Client: The target is a DUF924 domain-containing protein from Saccharospirillaceae: MTPWQSILDFWFGDQEPPEPAFRKRWFRGGAEVDQQISERFGELHQRAVDGELDAWLSHPHGRLALILLIDQFSRNLYRGQAEAFAWDHRAQQWTLEALDGEHYPALAASGRMFCLMPLMHAEDLALHDRLADAIEQLCTDFPEQQDFLDGLRTSAIEHRDIIVRFGRYPHRNAAVGRTNTDEEVAYLAGDAARFGQ

The starting nanobody, numbered sequentially, is: QVQLQESGGGLVQPGGSLRLSCAASGSTIKPFSTGWYRQDPGKGRELVALIYSSGSTIYAGSVKGRFTISRDNAKNTVYLEMSSLKPEDTAVYYCNALLQRSSYKFEEFWGQGTQVTVSS

Predicted complex (target, then binder):
């Protein structure tokens, strides 16, 4: 068994598309899933942060698992805290390396979606443009999963619109100690999207 | 079940060359990747080179330009051509195969290891 298999088992199971219970975990997980991630993967997450698992980057699925640890599981472990975002730049770089090489095409559709998530989470419009291009190609490559991927496309547009408008995610300001602009105060008082944070 | 047999290790002078072989037998499942790792005593295994089922290859920075990985499908064998060997290349070299069982299930196999020693 590969050292990253427990992460893939937890997040995807063993087939594409993953069983519906995994999708519920991704989008509706809440405190129970946060606790499971803390108990099962908290120590592994710390090793990833410390650079001890960088050897995983030599395999497409090891890279995917490491991206999940740093991008996704940081958000589960540190919900509402600055640490949820502290290592995002590392995950962004790992995603770009996958897109520029052989690792991204080796992944199934759901794996590709999570490999791309660091770009969606970036406060950087150029990375959102890379994301938009990748999502259009993903929809082309997997037409049989169109309903699922339409949701991803819609979410990417919503995220990009926020970055176009503010240059950053205003919902993160409190957690990272940033002062809201007047426009952000108005936005947060209205219908702001928080994206689980 | 996949079984991996390494050969070709030995003692060589700095600047010399060796060819390692990894012959695979057993299961009919084709590996997703096959490659070479090396290990110094008391340390973890370090990637040296991989070849994917597609034919694409990757190399550790420390060996790029000196080592070449290749595959002979007829013999079910993967080779590592090592040239311009340095004392720092001294290690036990292990063949590794990664089999994809499903979209997200992988199984890893290791050979017994072969010693490469580079000394004057």

Consultant: All structures and outcomes here are computed rather than measured, with shifts in binding reflecting how a structure prediction model rates each variant's interface.

Client: What happens with p.Leu50Trp and p.Tyr52His in CDR2, plus p.Ser102Phe in CDR3?

Consultant: Predicted affinity falls sharply. Originally, Leu50 rests on target His59, Tyr52 hydrogen-bonds to target His103 and the Ser58 backbone, and Ser102 bonds to the target's Asp14 backbone. The variant has no reliable pose. Added bulk may crowd the interface, but no single change can be blamed.

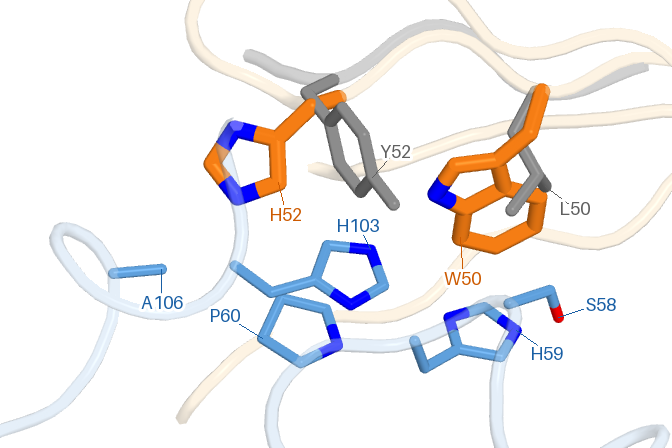
Changes p.Tyr52His and p.Leu50Trp are overlaid on the earlier pose near target Ser58, His59 and His103, with old side chains gray, new ones orange and target residues blue. These views use one predicted model apiece and draw its polar contacts as dashes; the description keeps to bonds found in a majority of the models.

Client: And p.Phe32Tyr, p.Ser56Asp and p.Tyr104Phe?

Consultant: Predicted binding is much weaker, with no dependable placement. In the starting design, CDR1's Phe32 lies against target Pro60 and Ala106, Ser56 bonds to target Glu102, and Tyr104 bonds to target Glu16 and the Gly111 backbone. Plausibly, Asp56 repels that nearby Glu102, while Phe104 lacks the hydroxyl for such bonds.

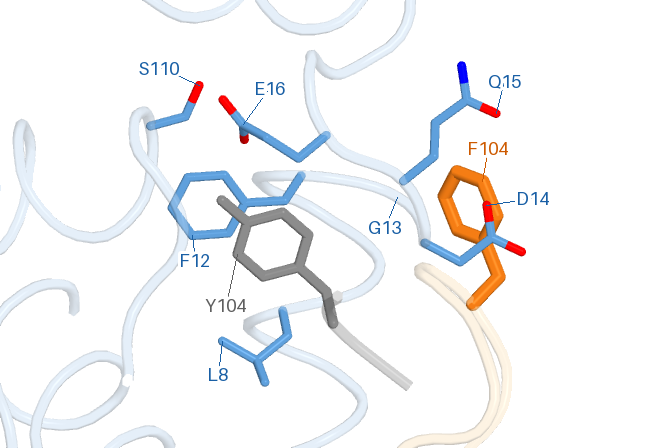
Change p.Tyr104Phe is overlaid on the earlier pose near target Phe12, Glu16 and Ser110.

Client: What about p.Phe106His alone?

Consultant: It underperforms badly in silico. CDR3's Phe106 sits against target Leu8 and His61, with its backbone bonded to target Gln5. With histidine, no convincing pose emerges, suggesting that a smaller, more polar ring cannot replace that hydrophobic packing.

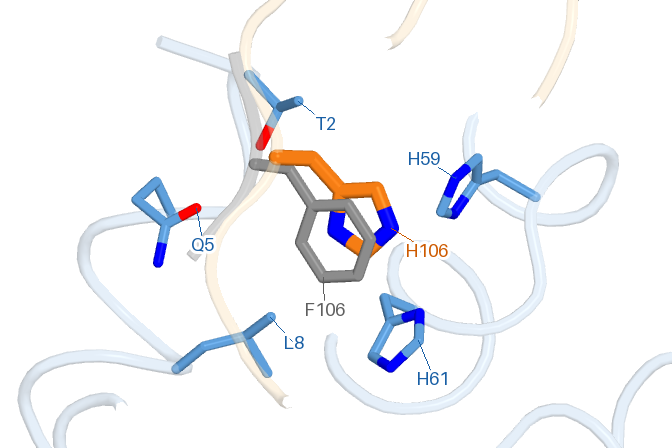
Change p.Phe106His is shown with target Gln5, Leu8 and His61.

Client: How does p.Tyr52Leu fare?

Consultant: Predicted affinity rises, making this the current lead. Leucine gives up tyrosine's hydrogen bonds and only grazes target Pro60, Glu102 and Ala106. Meanwhile, binder Phe32 shifts from target Pro60 to His59, binder Ser33 bonds to that histidine, and binder Ile58 reaches target His103. The smaller side chain may let its neighbours settle better.

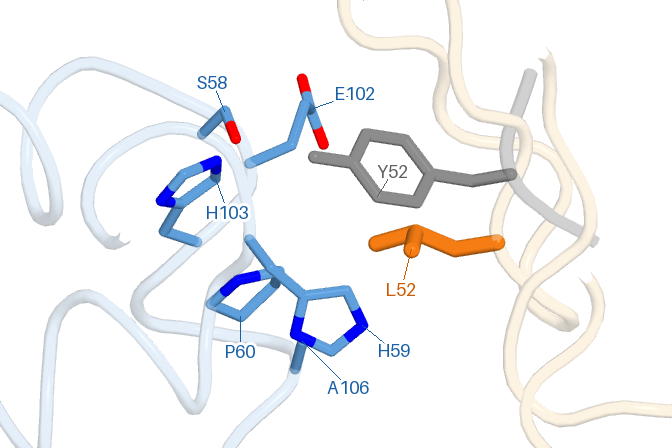
Change p.Tyr52Leu is shown with target Ser58, Pro60 and His103.

Client: What if that design takes p.Tyr104Phe and p.Glu108Pro?

Consultant: The pair is far inferior by the score. Phe104 still lies against target Phe12 but loses the hydrogen bonds to target Glu16 and the Gly111 backbone. Pro108 keeps glutamate's contact with target Thr2 and adds Met1. The missing hydroxyl is a likely cost, though proline could also distort CDR3.

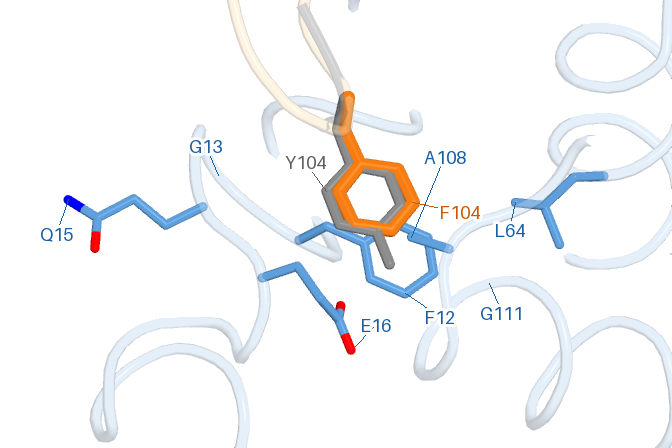
Change p.Tyr104Phe is shown with target Phe12, Glu16 and Gly111.

Client: And p.Ser33Gln with p.Tyr104Lys?

Consultant: Predicted binding weakens greatly, and the pose becomes uncertain. In the current lead, Ser33 bonds to target His59 and Tyr104 covers target Phe12, Gln15 and Glu16. Glutamine may be too long there, and a flexible, charged lysine is probably a poor substitute for a ring.

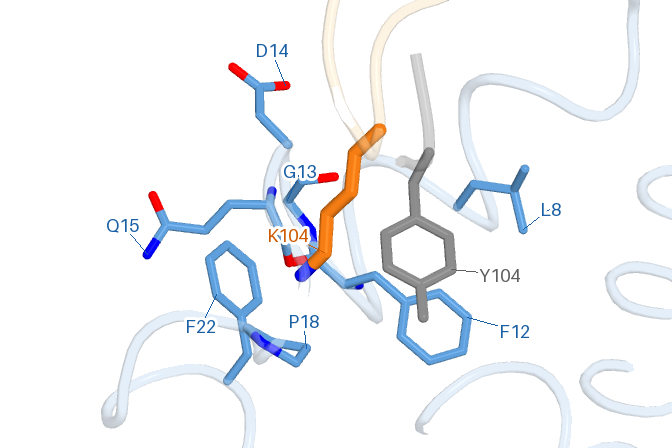
Change p.Tyr104Lys is overlaid on the earlier pose near target Leu8, Phe12 and Asp14.

Client: What comes of p.Ser102Gly with p.Ser103Val?

Consultant: This pair outperforms the current lead in silico and replaces it. Both serines bonded to the target's Asp14 backbone; now Gly102 makes no lasting contact and Val103 leans on target Glu16. Binder Tyr104 trades its Glu16 bond for one to target Ser110 and gains packing against target Leu8 and His61. Glycine's flexibility and valine's branching may together reseat the tyrosine.

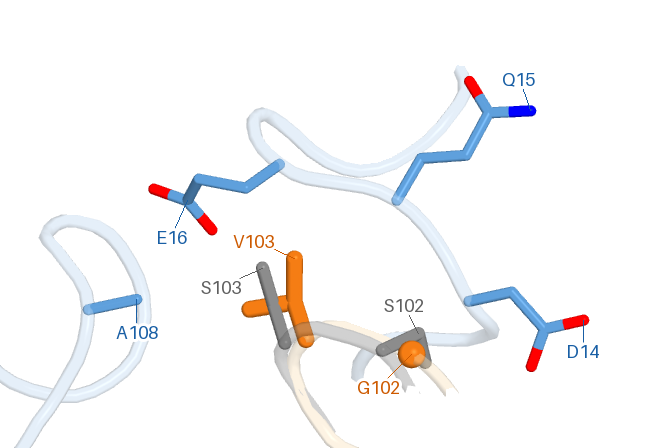
Changes p.Ser103Val and p.Ser102Gly are shown with target Asp14, Gln15 and Glu16.

Client: What does p.Ile58Tyr do?

Consultant: Predicted affinity is about level, so the current lead stays. Isoleucine touches target Pro60, Glu102 and His103, whereas tyrosine lies against target Ser58. Binder Leu98 gains contact with target Trp4, while binder Ser56 loses its bond to target Glu102. The gains and losses seem to cancel.

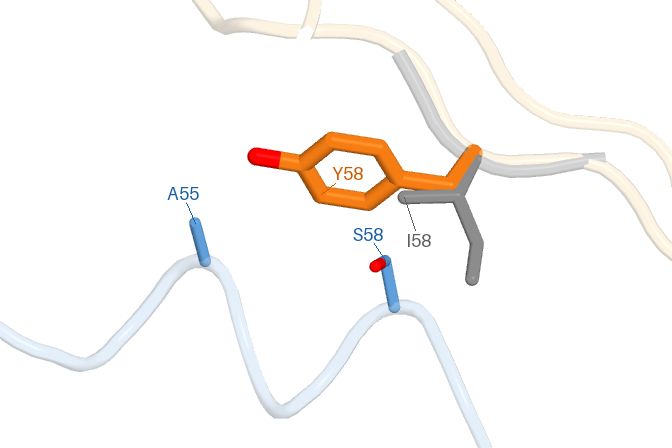
Change p.Ile58Tyr is shown near target Ala55 and Ser58, with the old binder overlaid on the new pose.

Client: How about p.Ser56Met with p.Val103Leu?

Consultant: Predicted binding is far weaker. Met56 touches target Glu102 and Pro105 but cannot supply serine's hydrogen bond. Leu103 keeps target Glu16, adds Ala108 and makes a backbone bond to Asp14, yet binder Tyr104 loses its packing on target Gly111. Either the lost bond or a nudged tyrosine could be responsible.

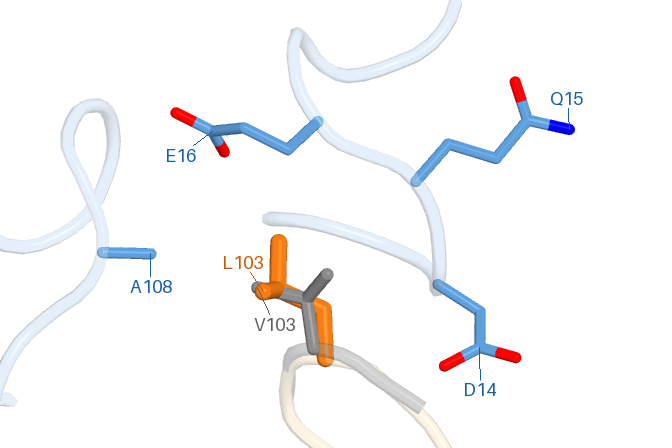
Change p.Val103Leu is shown with target Asp14, Glu16 and Ala108.

Client: And p.Ser33Asn with p.Ser56Arg?

Consultant: Predicted affinity drops steeply. Position 33 loses its faint contact with target His59. Despite its complementary charge, Arg56 only brushes target Glu102, where serine made a hydrogen bond. That spot may suit a short polar group better than a long one.

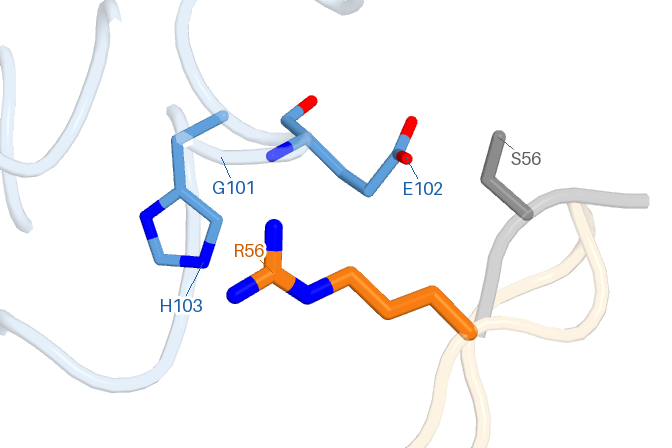
Change p.Ser56Arg is shown with target Gly101, Glu102 and His103.

Client: What about p.Phe32Pro with p.Leu50Ile?

Consultant: By the score, they are markedly inferior. Proline loses Phe32's contact with target His61, while Ile50 meets target Ser58 instead of skimming His59 and Pro60. Binder Tyr104 also comes off target Leu8. Proline might reshape CDR1, but its effect is not isolated.

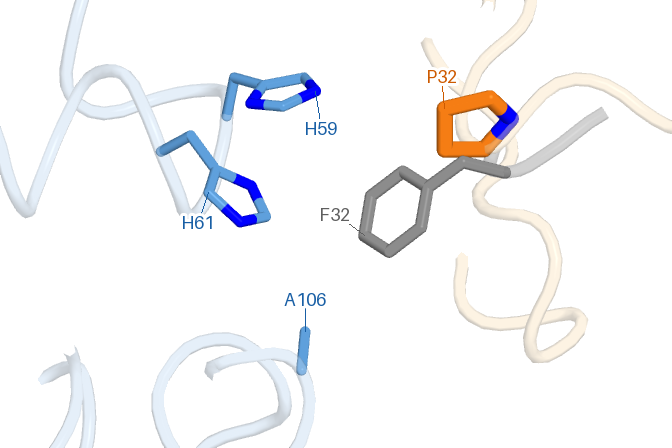
Change p.Phe32Pro is shown with target His59, His61 and Ala106.

Client: What follows from p.Lys30Ala, p.Leu52Tyr and p.Val103Ser?

Consultant: The set underperforms heavily in silico. Position 30 has no stable contact either way. Tyr52 recovers its original hydrogen bonds, and Ser103 swaps packing on target Glu16 for a backbone bond to target His61. Binder Tyr104 returns to target Glu16 and leaves Leu8. Undoing earlier changes probably restores a less favorable arrangement, even with those bonds regained.

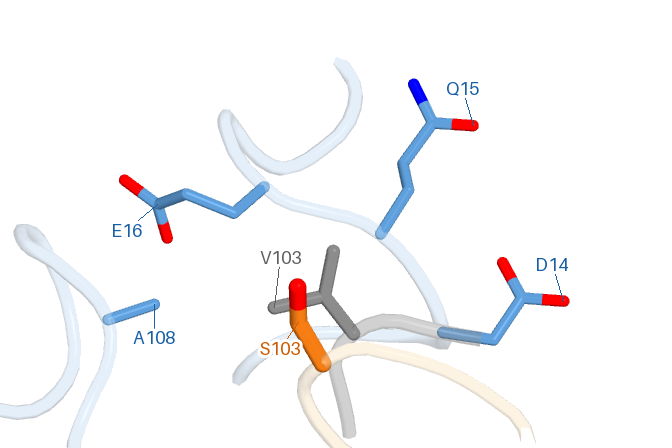
Change p.Val103Ser is shown with target Asp14, Gln15 and Glu16.

Client: And p.Pro31Arg, p.Ile58Tyr and p.Gln100Lys?

Consultant: Predicted binding is stronger, and all three carry forward into the current lead. Arg31, like proline, makes no lasting contact, and the previously free position 100 now grazes target His61 and Ala106. Tyr58 again moves onto target Ser58, while binder Leu47, Leu50 and Leu52 gain target Ala55, Ser58 and His59, respectively. Since p.Ile58Tyr alone is neutral, the other changes probably contribute, perhaps through positive charge near an acidic target, but the contacts do not settle it.

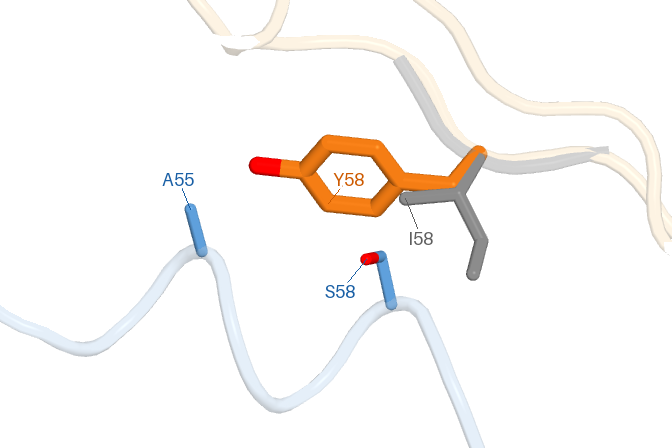
Change p.Ile58Tyr is shown beside target Ala55 and Ser58, with the old binder superimposed on the new pose.

Client: What about p.Val103Lys, p.Tyr104Ile and p.Phe106Asn?

Consultant: Predicted affinity plunges, and no credible pose remains. In the current lead, Val103 rests on target Glu16, Tyr104 on target Leu8, Phe12 and His61, and Phe106 on target Trp4, His59 and His61. Removing both rings likely strips out the core of the interface.

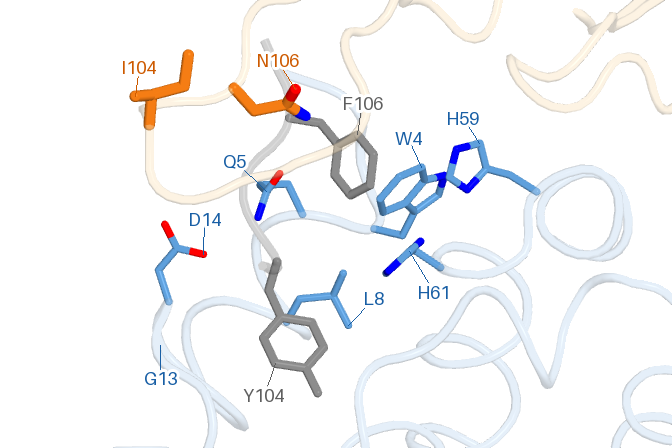
Changes p.Tyr104Ile and p.Phe106Asn are overlaid on the earlier pose near target Trp4, Leu8 and His61.

Client: How do p.Ser33Trp, p.Ser56Asn and p.Phe106Met fare?

Consultant: They are much inferior by the score. Trp33 spreads across target His59, Pro60, His61 and Ala106, which serine hardly reached, but binder Leu52 loses target His59 and Pro60. Asn56 preserves the bond to target Glu102. Met106 keeps target His61 but loses Trp4 and His59. Tryptophan may displace CDR2, and methionine may lack the needed flat surface.

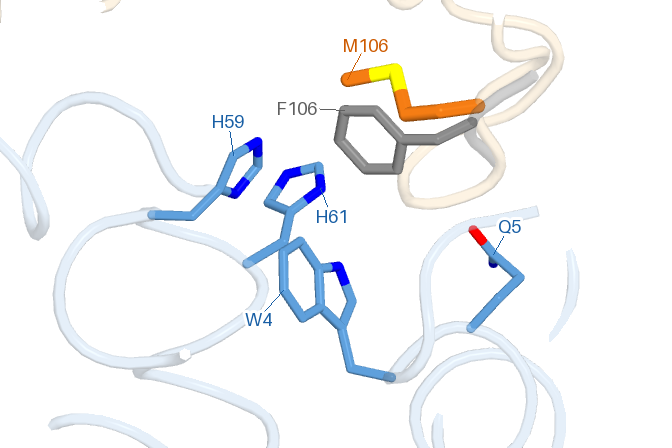
Change p.Phe106Met is shown with target Trp4, His59 and His61.

Client: And p.Leu50Asn, p.Tyr58Ser and p.Tyr104Ile?

Consultant: Predicted binding is considerably weaker. Asn50 replaces packing on target Ser58 with a bond to its backbone, and the binder's new Ser58 scarcely reaches that residue. Ile104 retains target Leu8, Phe12 and His61 but loses the bonds to Ser110, Gly111 and Asp14. Hydrophobic contact alone seems insufficient there, though the CDR2 changes may share the cost.

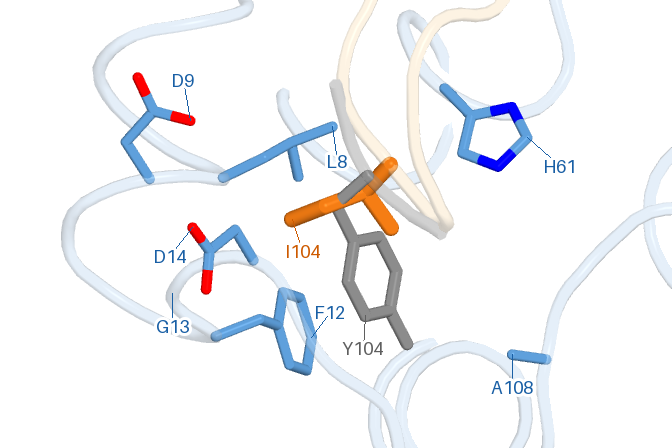
Change p.Tyr104Ile is shown with target Leu8, Phe12 and His61.

Client: What does p.Phe106Ser do alone?

Consultant: It underperforms severely in silico. Serine keeps the backbone bond to target Gln5 but loses the packing on Trp4, His59 and His61. Binder residues 103 to 105 also lose their backbone bonds to target Asp14, suggesting that the phenyl ring helps hold the whole loop in place.

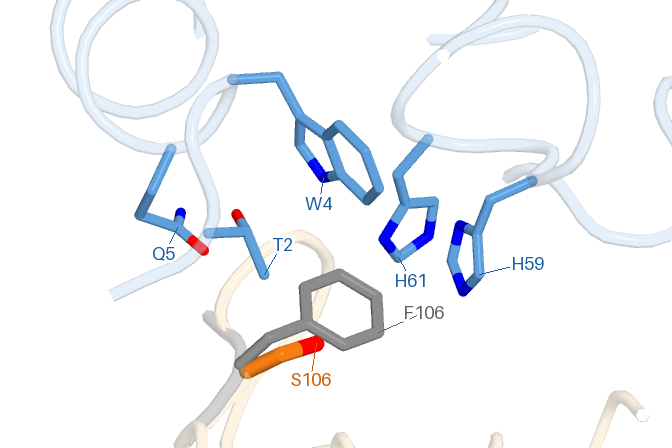
Change p.Phe106Ser is shown with target Trp4, Gln5 and His59.

Client: Which design is best overall?

Consultant: The one combining p.Pro31Arg, p.Tyr52Leu, p.Ile58Tyr, p.Gln100Lys, p.Ser102Gly and p.Ser103Val has far stronger predicted binding than the start, with a confidently modelled interface. Its sequence is: QVQLQESGGGLVQPGGSLRLSCAASGSTIKRFSTGWYRQDPGKGRELVALILSSGSTYYAGSVKGRFTISRDNAKNTVYLEMSSLKPEDTAVYYCNALLKRGVYKFEEFWGQGTQVTVSS

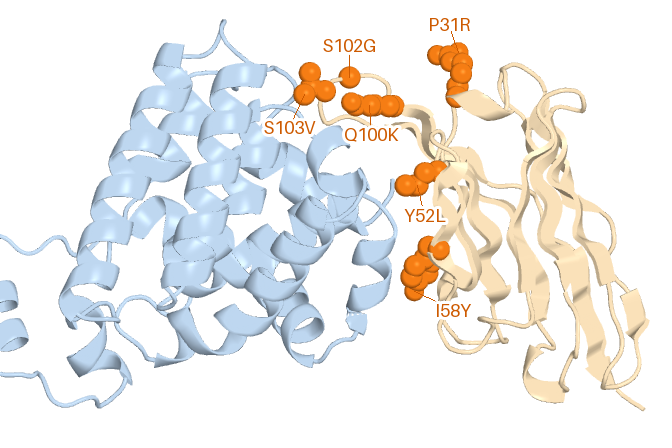
The whole final complex is shown with the target pale blue, the binder pale orange and side chains that differ from the start as orange spheres.

Client: What does this target want from a binder?

Consultant: The predictions favor a CDR3 anchored by aromatic rings. Binder position 106 wants phenylalanine against target Trp4, His59 and His61, the clearest preference because it is tested alone. Position 104 appears to want tyrosine, packing on target Leu8 and Phe12 while bonding to Ser110 and Gly111. Binder Gly102 and Val103 are favored as a pair, and the modelled loop is further held by backbone bonds to target Gln5 and Asp14, Lys105's salt bridge to target Asp9, and Glu108's bonds to target Met1 and Thr2.

In CDR2, the predictions favor leucine over tyrosine at 52, beside target His59 and Pro60, and retain leucine at 50 and a small hydrogen-bonding serine at 56, facing target Glu102. Position 58 accepts isoleucine or tyrosine. They argue against replacing either CDR3 anchor and, less firmly because those changes come in groups, against enlarging binder Ser33 or Ser56, or adding contacts that unseat existing ones.